User: The target is a metal ABC transporter ATPase from Pseudomonadaceae: MTLGELVRLAEAGQVRALEVVSLPGSHYLVRAQLAERCLTLHDARGSSAHLRSTGEVRELLGNWPVLQKLPCTLVQHVAQDEACAVRSGPIEPLRMPFRLGAA

The starting design is an 82-residue minibinder: SKLIKLKFIIRFAIKMKKLLPKLSKIKSPKMKAFILQFLDNFQEQFEDVIEIEDDEEFEESIDMMDNPWDQMENLMDQALSQ

Co-folded model of the target and the binder:
């Protein structure tokens, strides 16, 4: 999914929420939650867009009012290897509010 | 509103002070890096949340931040109970 496609889907009312996914090494992905699927933002080359900071995410998405109105969370997944010693069930990701545009 | 934000800032400082001894006991480099990344992400969002002017929106956002913090503490406690 390109940024242009994300904007068009959001304008059509098909995007329910955005997630900023925190990856190891200070890398971030953007995902869009639709009714029956989740789409990852890709760059112009067709690869997943990796941002180096949340500031870059805000610069990329913050110019689109339709995206600024969507619920947005910052998500950090716990690696299963780090949790193996506990041997409990699935570990829920850590979710916190994420604001695309400051007031 | 300023007093409410100061209370949250103090509460977070206390939470951080209590977390640091636990962090120092974590031996796994991957777990320690994960926790440090969480703290960086959390602090950044905390700084955005304290700029919220509407008191109701501020309080809702602050409530949402307690959950991931508690989850992180539980993960740390589980790792240390090994």
């Amino acid at each position: 999914m390109t940024l242009g496609e994300l904007v068009r889907l959001a304008e059509a009312g098909q995007v329910r929420a955005l997630e900023v996914v925190s990856l190891p090494g200070s890398h971030y992905l953007v995902r869009a939650q639709l009714a029956e699927r989740c789409l990852t933002l890709h760059d112009a080359r067709g690869s997943s867009a990796h941002l180096r900071s949340t500031g870059e995410v805000r610069e990329l998405l913050g110019n689109w009012p339709v995206l600024q109105k969507l619920p947005c969370t910052l998500v950090q997944h716990v690696a299963q290897d780090e949790a193996c010693a506990v041997r409990s069930g699935p570990i829920e990701p850590l979710r916190m509010p994420f604001r695309l545009g400051a007031a | 509103s300023k007093l409410i934000k100061l209370k949250f800032i103090i509460r977070f400082a206390i939470k951080m002070k209590k977390l640091l001894p636990k962090l120092s006991k974590i031996k796994s480099p991957k777990m320690k890096a994960f926790i440090l990344q969480f703290l960086d992400n959390f602090q950044e969002q905390f700084e955005d949340v304290i700029e919220i002017e509407d008191d109701e929106e501020f309080e809702e956002s602050i409530d949402m931040m307690d959950n991931p913090w508690d989850q992180m503490e539980n993960l740390m406690d589980q790792a240390l109970s090994q």

Where do they meet?

Model: The binder's helix 2 runs from the target's Glu82, past a polar cluster of Ser22, Tyr28 and Gln76, to Arg58. Helix 3 lies mainly along the target's loop from Leu94 to Arg99. All structures and binding outcomes here are computed predictions, not observations. Each trial is compared with the parent sequence, meaning the best design so far.

User: Will the target be bound less tightly after changing the binder's phenylalanine 34 to tyrosine and asparagine 41 to methionine?

Model: Yes, far less tightly, by prediction. On helix 2, Tyr34 keeps the old ring's contacts. Asn41 hydrogen-bonds to the target's Ser22, Tyr28 and Gln76, whereas Met41 only rests against them. Leaving those polar groups without a partner is the likely cost.

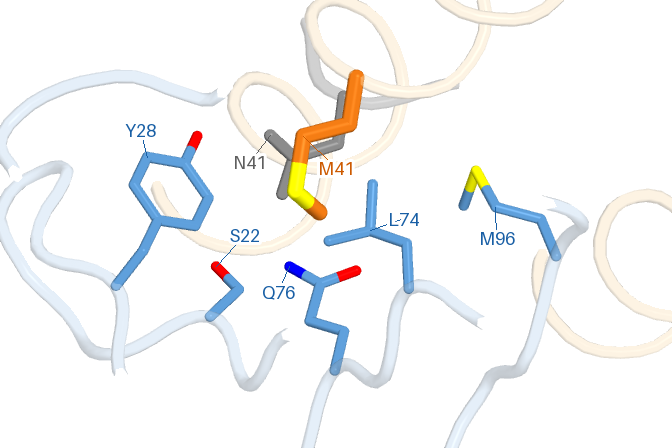
Asparagine 41 to methionine, with the old side chain gray, the new one orange, and target residues including Ser22, Tyr28 and Gln76 blue. Here and below, any dashes link polar atoms that lie close in one sampled model; the discussion ignores those that don't recur across predictions.

User: What would you anticipate from phenylalanine 34 to tyrosine with glutamine 71 to arginine?

Model: A decline in predicted binding. Tyr34 adds a hydrogen bond to the target's His77 backbone. On helix 3, Arg71 keeps glutamine's contact with target Leu94 and bonds to the backbone of Glu92 and Pro93. These gains don't explain the decline.

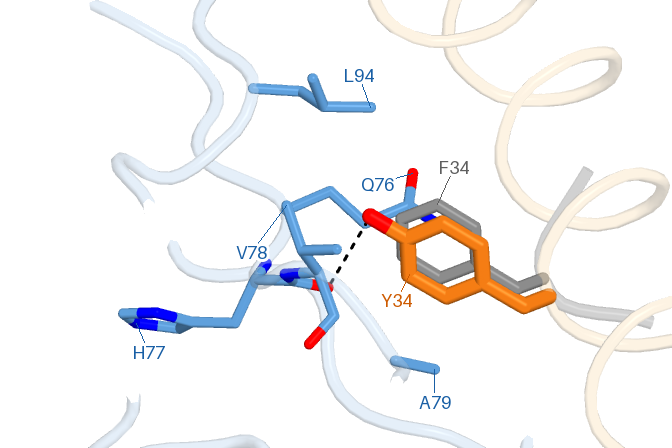
Phenylalanine 34 to tyrosine, beside target Gln76, His77, Val78 and Leu94.

User: Does changing lysine 30 to arginine and asparagine 41 to isoleucine improve recognition of the target?

Model: No, predicted recognition worsens greatly. Arg30 trades contact with target Glu82 for a salt bridge to Asp81. Ile41 cannot hydrogen-bond to the polar cluster, and the binder's Gln37 and Gln45 also lose hydrogen bonds, suggesting that helix 2 sits less well.

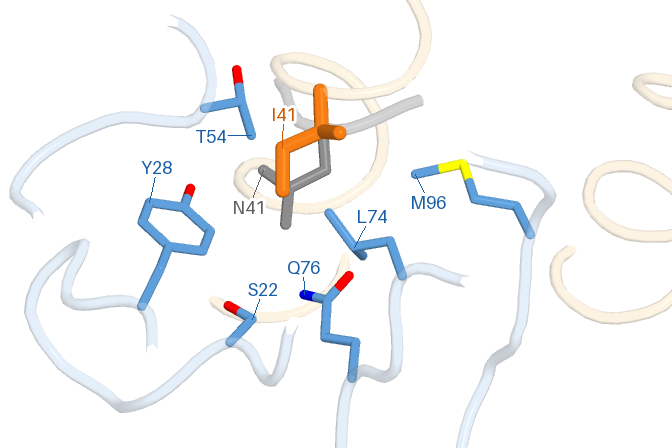
Asparagine 41 to isoleucine, among target Ser22, Tyr28, Leu74 and Gln76.

User: Give me a call on glutamine 71 to tyrosine with methionine 72 to leucine: keep, cut, or indifferent?

Model: Cut; modelled binding is much worse. Tyr71 still meets target Leu94 and adds a bond to the Glu92 backbone, while residue 72 only grazes Leu94 either way. The binder's Lys30 loses target Glu82, and its Pro68 shifts from target Met96 to Leu94. Neither change can be singled out.

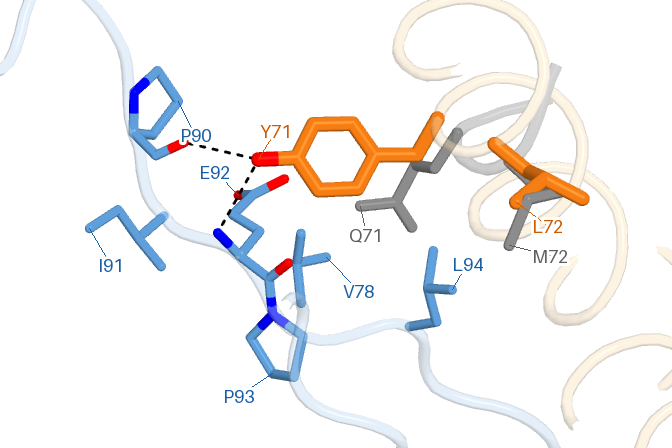
Glutamine 71 to tyrosine and methionine 72 to leucine, near target Glu92 and Leu94.

User: Would the binder do better or worse with isoleucine 14 to arginine and asparagine 41 to aspartate?

Model: Worse, the prediction says. Position 14, on helix 1, has no lasting target contact in either form. Asp41 still bonds to the polar cluster, but the binder's Phe34 and Gln37 lose hydrogen bonds to target Gln76 and Leu23, respectively. A charge may be unwelcome in the cluster, though Arg14 could also disturb the binder's fold.

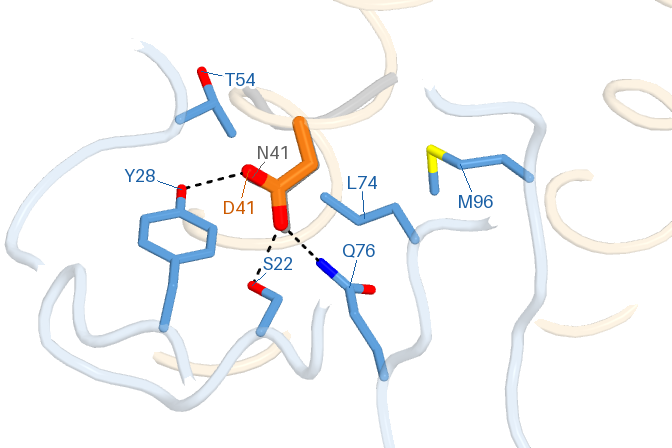
Asparagine 41 to aspartate, with target Ser22, Tyr28 and Gln76.

User: How would binding shift with phenylalanine 38 to tyrosine and aspartate 48 to proline?

Model: It is expected to weaken. Tyr38 stays against target Leu94 and Met96 and adds a bond to the Arg95 backbone. Pro48 touches target Arg58 but gives up aspartate's salt bridge to it. That loss, or proline straining helix 2, may outweigh the gain.

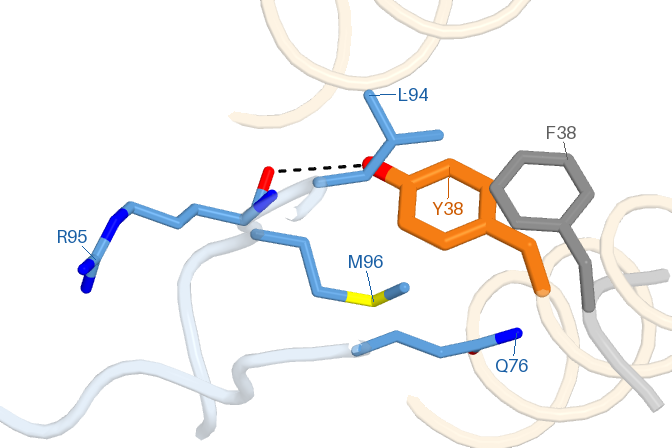
Phenylalanine 38 to tyrosine, beside target Gln76, Leu94, Arg95 and Met96.

User: Will the hold be looser after phenylalanine 34 to isoleucine and glutamine 71 to asparagine?

Model: Yes, much looser in the model. Phe34 lies against the target's Gln76, His77, Val78 and Leu94; Ile34 keeps its backbone hydrogen bond but nestles only against Val78. The shorter Asn71 hardly reaches target Leu94. Both changes thin the packing, which plausibly explains the drop.

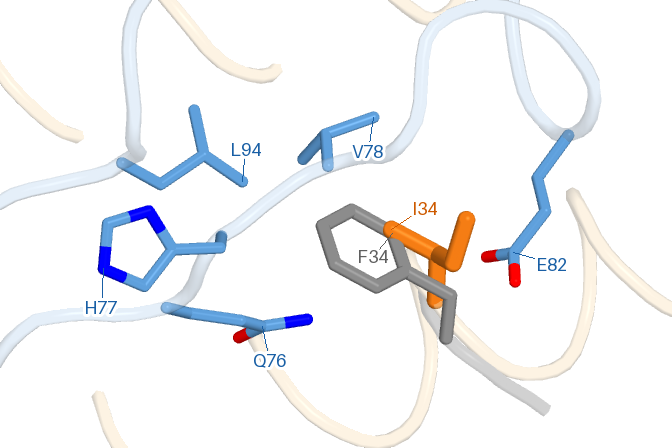
Phenylalanine 34 to isoleucine, with target Gln76, His77, Val78 and Leu94.

User: What outcome would you expect from methionine 65 to phenylalanine with glutamine 78 to arginine?

Model: A computed decline in binding. On helix 3, Arg78 reaches target Val86 and hydrogen-bonds to Ser88, Gly89 and Pro90, where glutamine has no stable contact. But Phe65 largely loses methionine's contact with target Pro97, perhaps because a rigid ring fits poorly there.

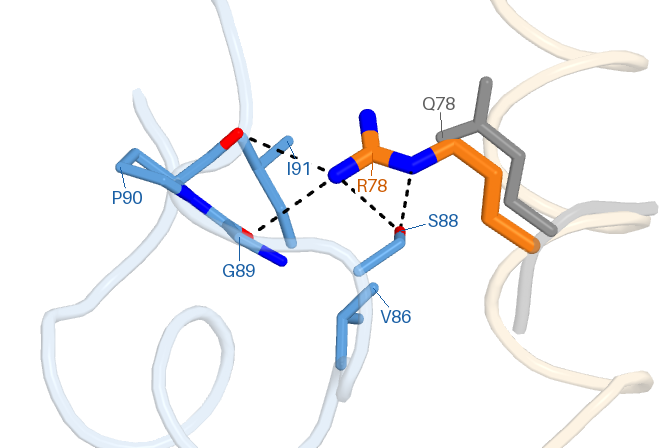
Glutamine 78 to arginine near target Val86, Ser88, Gly89 and Pro90, with the old binder laid onto the new pose.

User: Is recognition improved by glutamine 45 to tyrosine and glutamate 57 to tyrosine?

Model: No, it is predicted to worsen sharply. Tyr45 abandons glutamine's hydrogen bond to target Arg58 and its packing against Leu74, Met96 and Phe98, meeting Pro97 and Arg99 instead. Tyr57 replaces a salt bridge to target Arg99 with a hydrogen bond. Both arginines appear to lose well-matched partners.

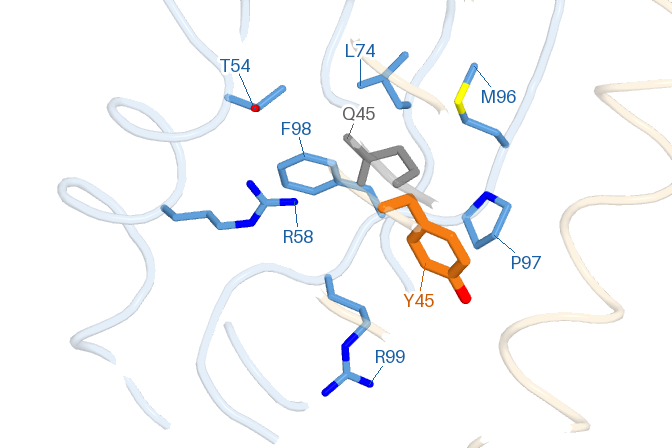
Glutamine 45 to tyrosine, among target Arg58, Pro97, Phe98 and Arg99.

User: Keep, cut, or indifferent on proline 68 to aspartate with glutamine 82 to leucine?

Model: Cut; predicted binding falls steeply, and the binder cannot be placed reliably. Pro68, on helix 3, normally rests on target Arg95 and Met96, while the binder's terminal Gln82 just brushes target Ala85 and Val86. A charge near Met96 may be unfavorable, but no dependable structure shows it.

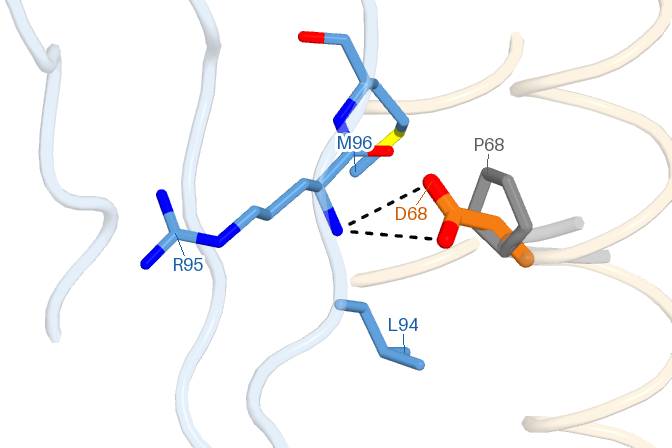
Proline 68 to aspartate, by target Leu94, Arg95 and Met96.

User: Better or worse after phenylalanine 42 to tyrosine and methionine 65 to leucine?

Model: Better, according to the prediction. Tyr42, on helix 2, settles against target Met96, which phenylalanine only skims. Leu65 keeps the contact with target Pro97 and adds Met96. Closer packing on this hydrophobic stretch probably helps, though the credit cannot be divided. Both changes enter the parent sequence, until now the starting design.

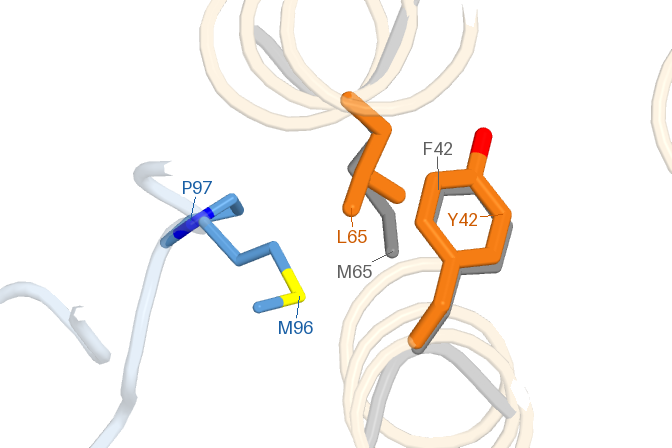
Methionine 65 to leucine and phenylalanine 42 to tyrosine, with target Met96 and Pro97.

User: How would binding respond to leucine 65 to phenylalanine and methionine 72 to glutamine?

Model: It would weaken greatly, by prediction, with no trustworthy bound arrangement. Leu65 fits against target Met96 and Pro97, whereas Met72 scarcely meets target Leu94. Phenylalanine may again be too bulky at 65, or a polar residue at 72 may unsettle the binder itself.

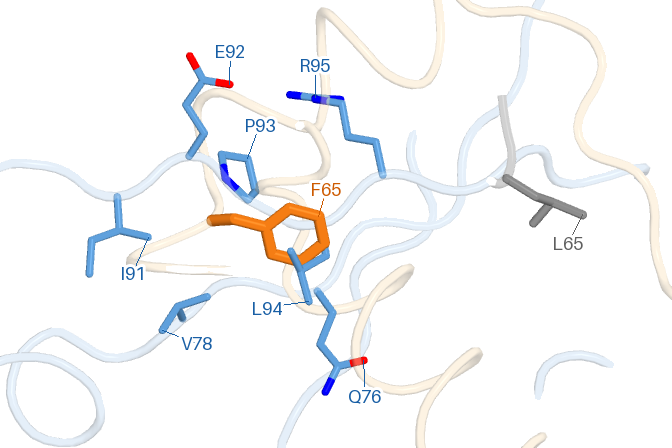
Leucine 65 to phenylalanine, laid onto the earlier design's pose, with target Pro93, Leu94 and Arg95.

User: Will the target be held less tightly after phenylalanine 8 to tyrosine and serine 61 to methionine?

Model: No, about equally tightly in the model. Residue 8, on helix 1, stays off the interface. Met61, on helix 3, lies against target Pro97 and Arg99, where serine only grazes Pro97, but the binder's Glu57 loses its salt bridge to Arg99. These effects may cancel, and the parent sequence stays.

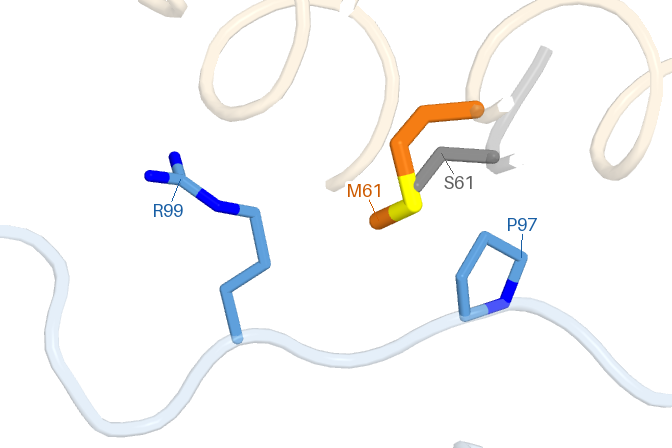
Serine 61 to methionine, beside target Pro97 and Arg99.

User: What do you anticipate from lysine 30 to arginine with serine 61 to aspartate?

Model: Essentially no difference in predicted binding. Asp61 gains contact with target Pro97 and a salt bridge to Arg99. Arg30 touches target Glu82 but lacks the bridge to Asp81 that Lys30 makes in this parent sequence. It looks like an even trade, and neither change is kept.

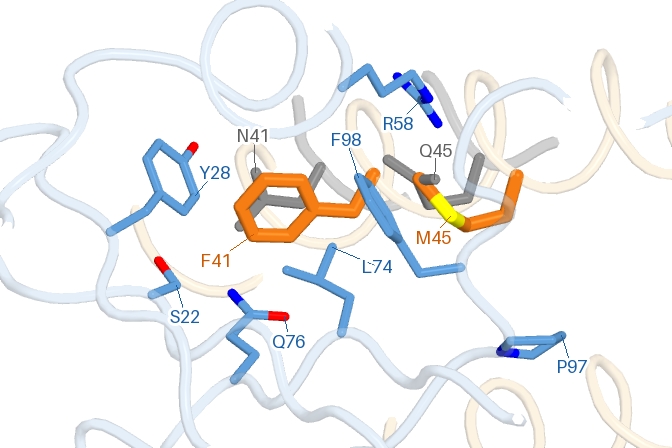
Lysine 30 to arginine, near target Asp81 and Glu82.

User: Does asparagine 41 to phenylalanine with glutamine 45 to methionine improve recognition?

Model: No, computed recognition worsens. Phe41 covers the polar cluster without hydrogen-bonding to it, and Met45 touches target Met96 and Phe98 but loses the bond to Arg58. Hydrophobic contact again seems a poor substitute for polar pairing along helix 2.

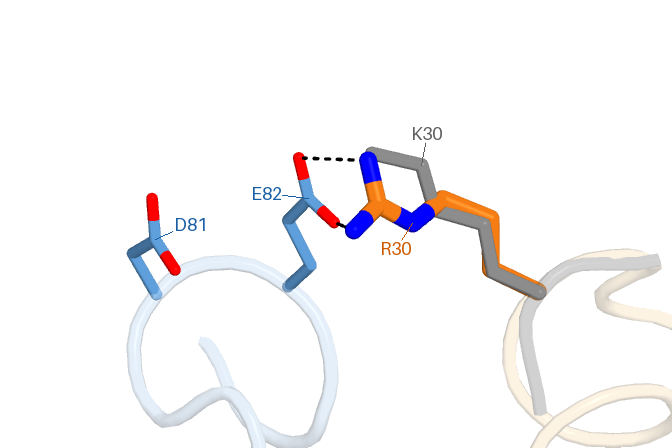
Asparagine 41 to phenylalanine and glutamine 45 to methionine, with target Ser22, Tyr28, Arg58 and Gln76.

User: What is your call on phenylalanine 38 to tyrosine with proline 68 to lysine?

Model: Cut; modelled binding is far worse, and the binder's placement becomes uncertain. In the parent sequence, Phe38 and Pro68 together cover the target's Leu94 to Met96. Lysine might be repelled by target Arg95, but Tyr38 also appears in an earlier losing trial, so either could contribute.

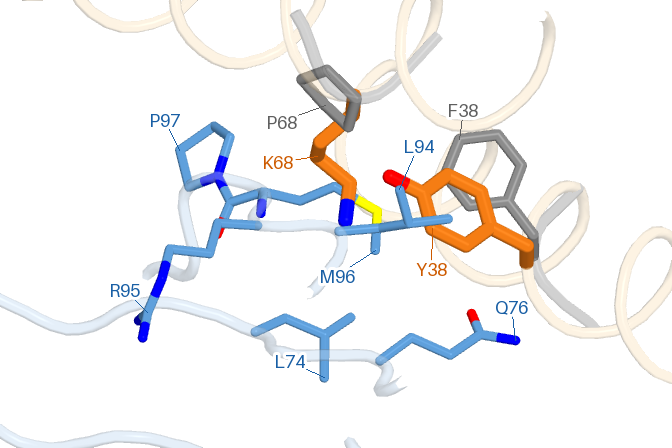
Proline 68 to lysine and phenylalanine 38 to tyrosine, laid onto the earlier design's pose, by target Leu94, Arg95 and Met96.

User: Would binding be better or worse after methionine 72 to tryptophan and glutamine 78 to arginine?

Model: Much worse, as predicted. Trp72 makes fuller contact with target Leu94, but Arg78 gives up glutamine's current contact with target Val86 and only brushes Ser88 and Ile91. The binder's Lys30 and Met31 also let go of target Asp81 and Glu82, so the added bulk may shift the fit.

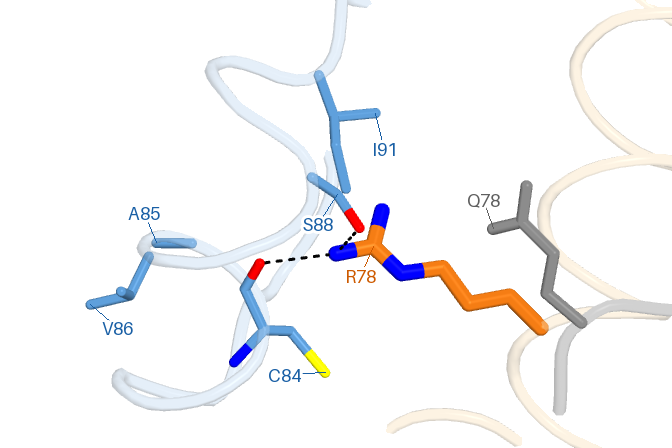
Glutamine 78 to arginine, near target Val86, Ser88 and Ile91.

User: How would binding shift if the binder took on glutamine 37 to arginine and proline 68 to alanine?

Model: It is predicted to strengthen. Gln37 hydrogen-bonds to target Ser22 and the Leu23 backbone. Arg37 bonds to both the side chain and backbone of Ser22, lies along target Leu23, Pro24 and Gln76, and forms a salt bridge with Glu82. Ala68 has only faint contact where proline sits closely. Arginine's reach and charge are the likelier cause, though no trial isolates it. Both changes are carried forward.

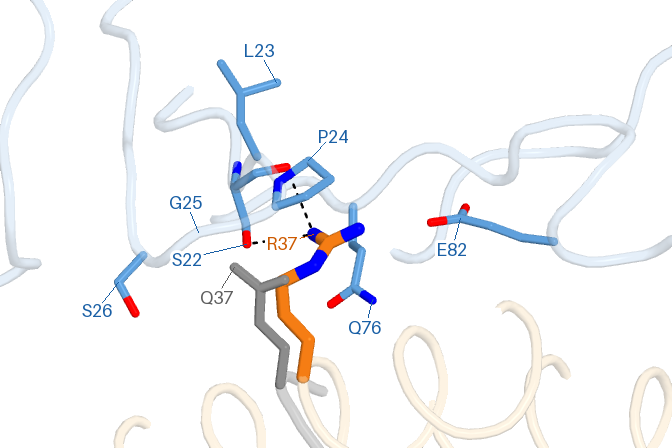
Glutamine 37 to arginine, among target Ser22, Leu23, Pro24, Gln76 and Glu82.

User: Which design comes out best overall?

Model: The one carrying Arg37, Tyr42, Leu65 and Ala68, which is predicted to bind better than the start and has a confidently modelled interface: SKLIKLKFIIRFAIKMKKLLPKLSKIKSPKMKAFILRFLDNYQEQFEDVIEIEDDEEFEESIDMLDNAWDQMENLMDQALSQ

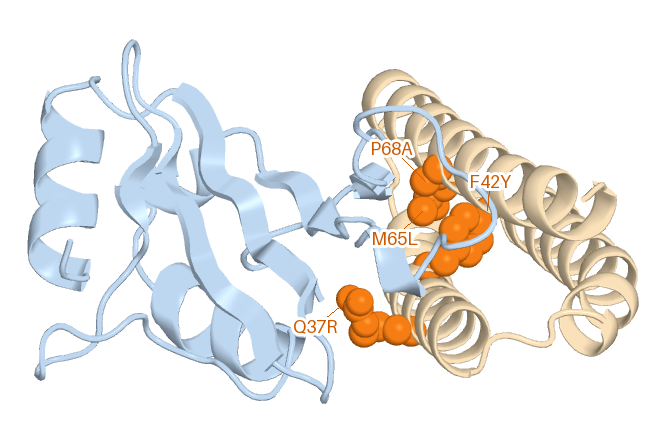
The final complex, with the target pale blue, the binder pale orange, and side chains that differ from the start as orange spheres.

User: So what does this target want from a binder?

Model: On helix 2, the predictions favor a small neutral amide at 41 for the target's Ser22, Tyr28 and Gln76, glutamine at 45 for its Arg58, and phenylalanines at 34 and 38 for its Val78, Leu94 and Met96. They favor complementary charges too: binder Lys30 and Arg37 facing target Asp81 and Glu82, and binder Asp48 and Glu57 facing target Arg58 and Arg99. On helix 3, leucine at 65 suits target Met96 and Pro97. The case for binder Tyr42 and Ala68 is less clear, since each arrives with another change and neither packs closely on the target in the final complex.

With the caution that every change comes paired, the predictions disfavor hydrophobic or acidic residues at 41, a smaller side chain at 34, proline at 48, phenylalanine at 65, charges at 68, and the replacements tried at 71 and 72. Extra hydrogen bonds at the rim do not appear to make up for disturbing the central contacts.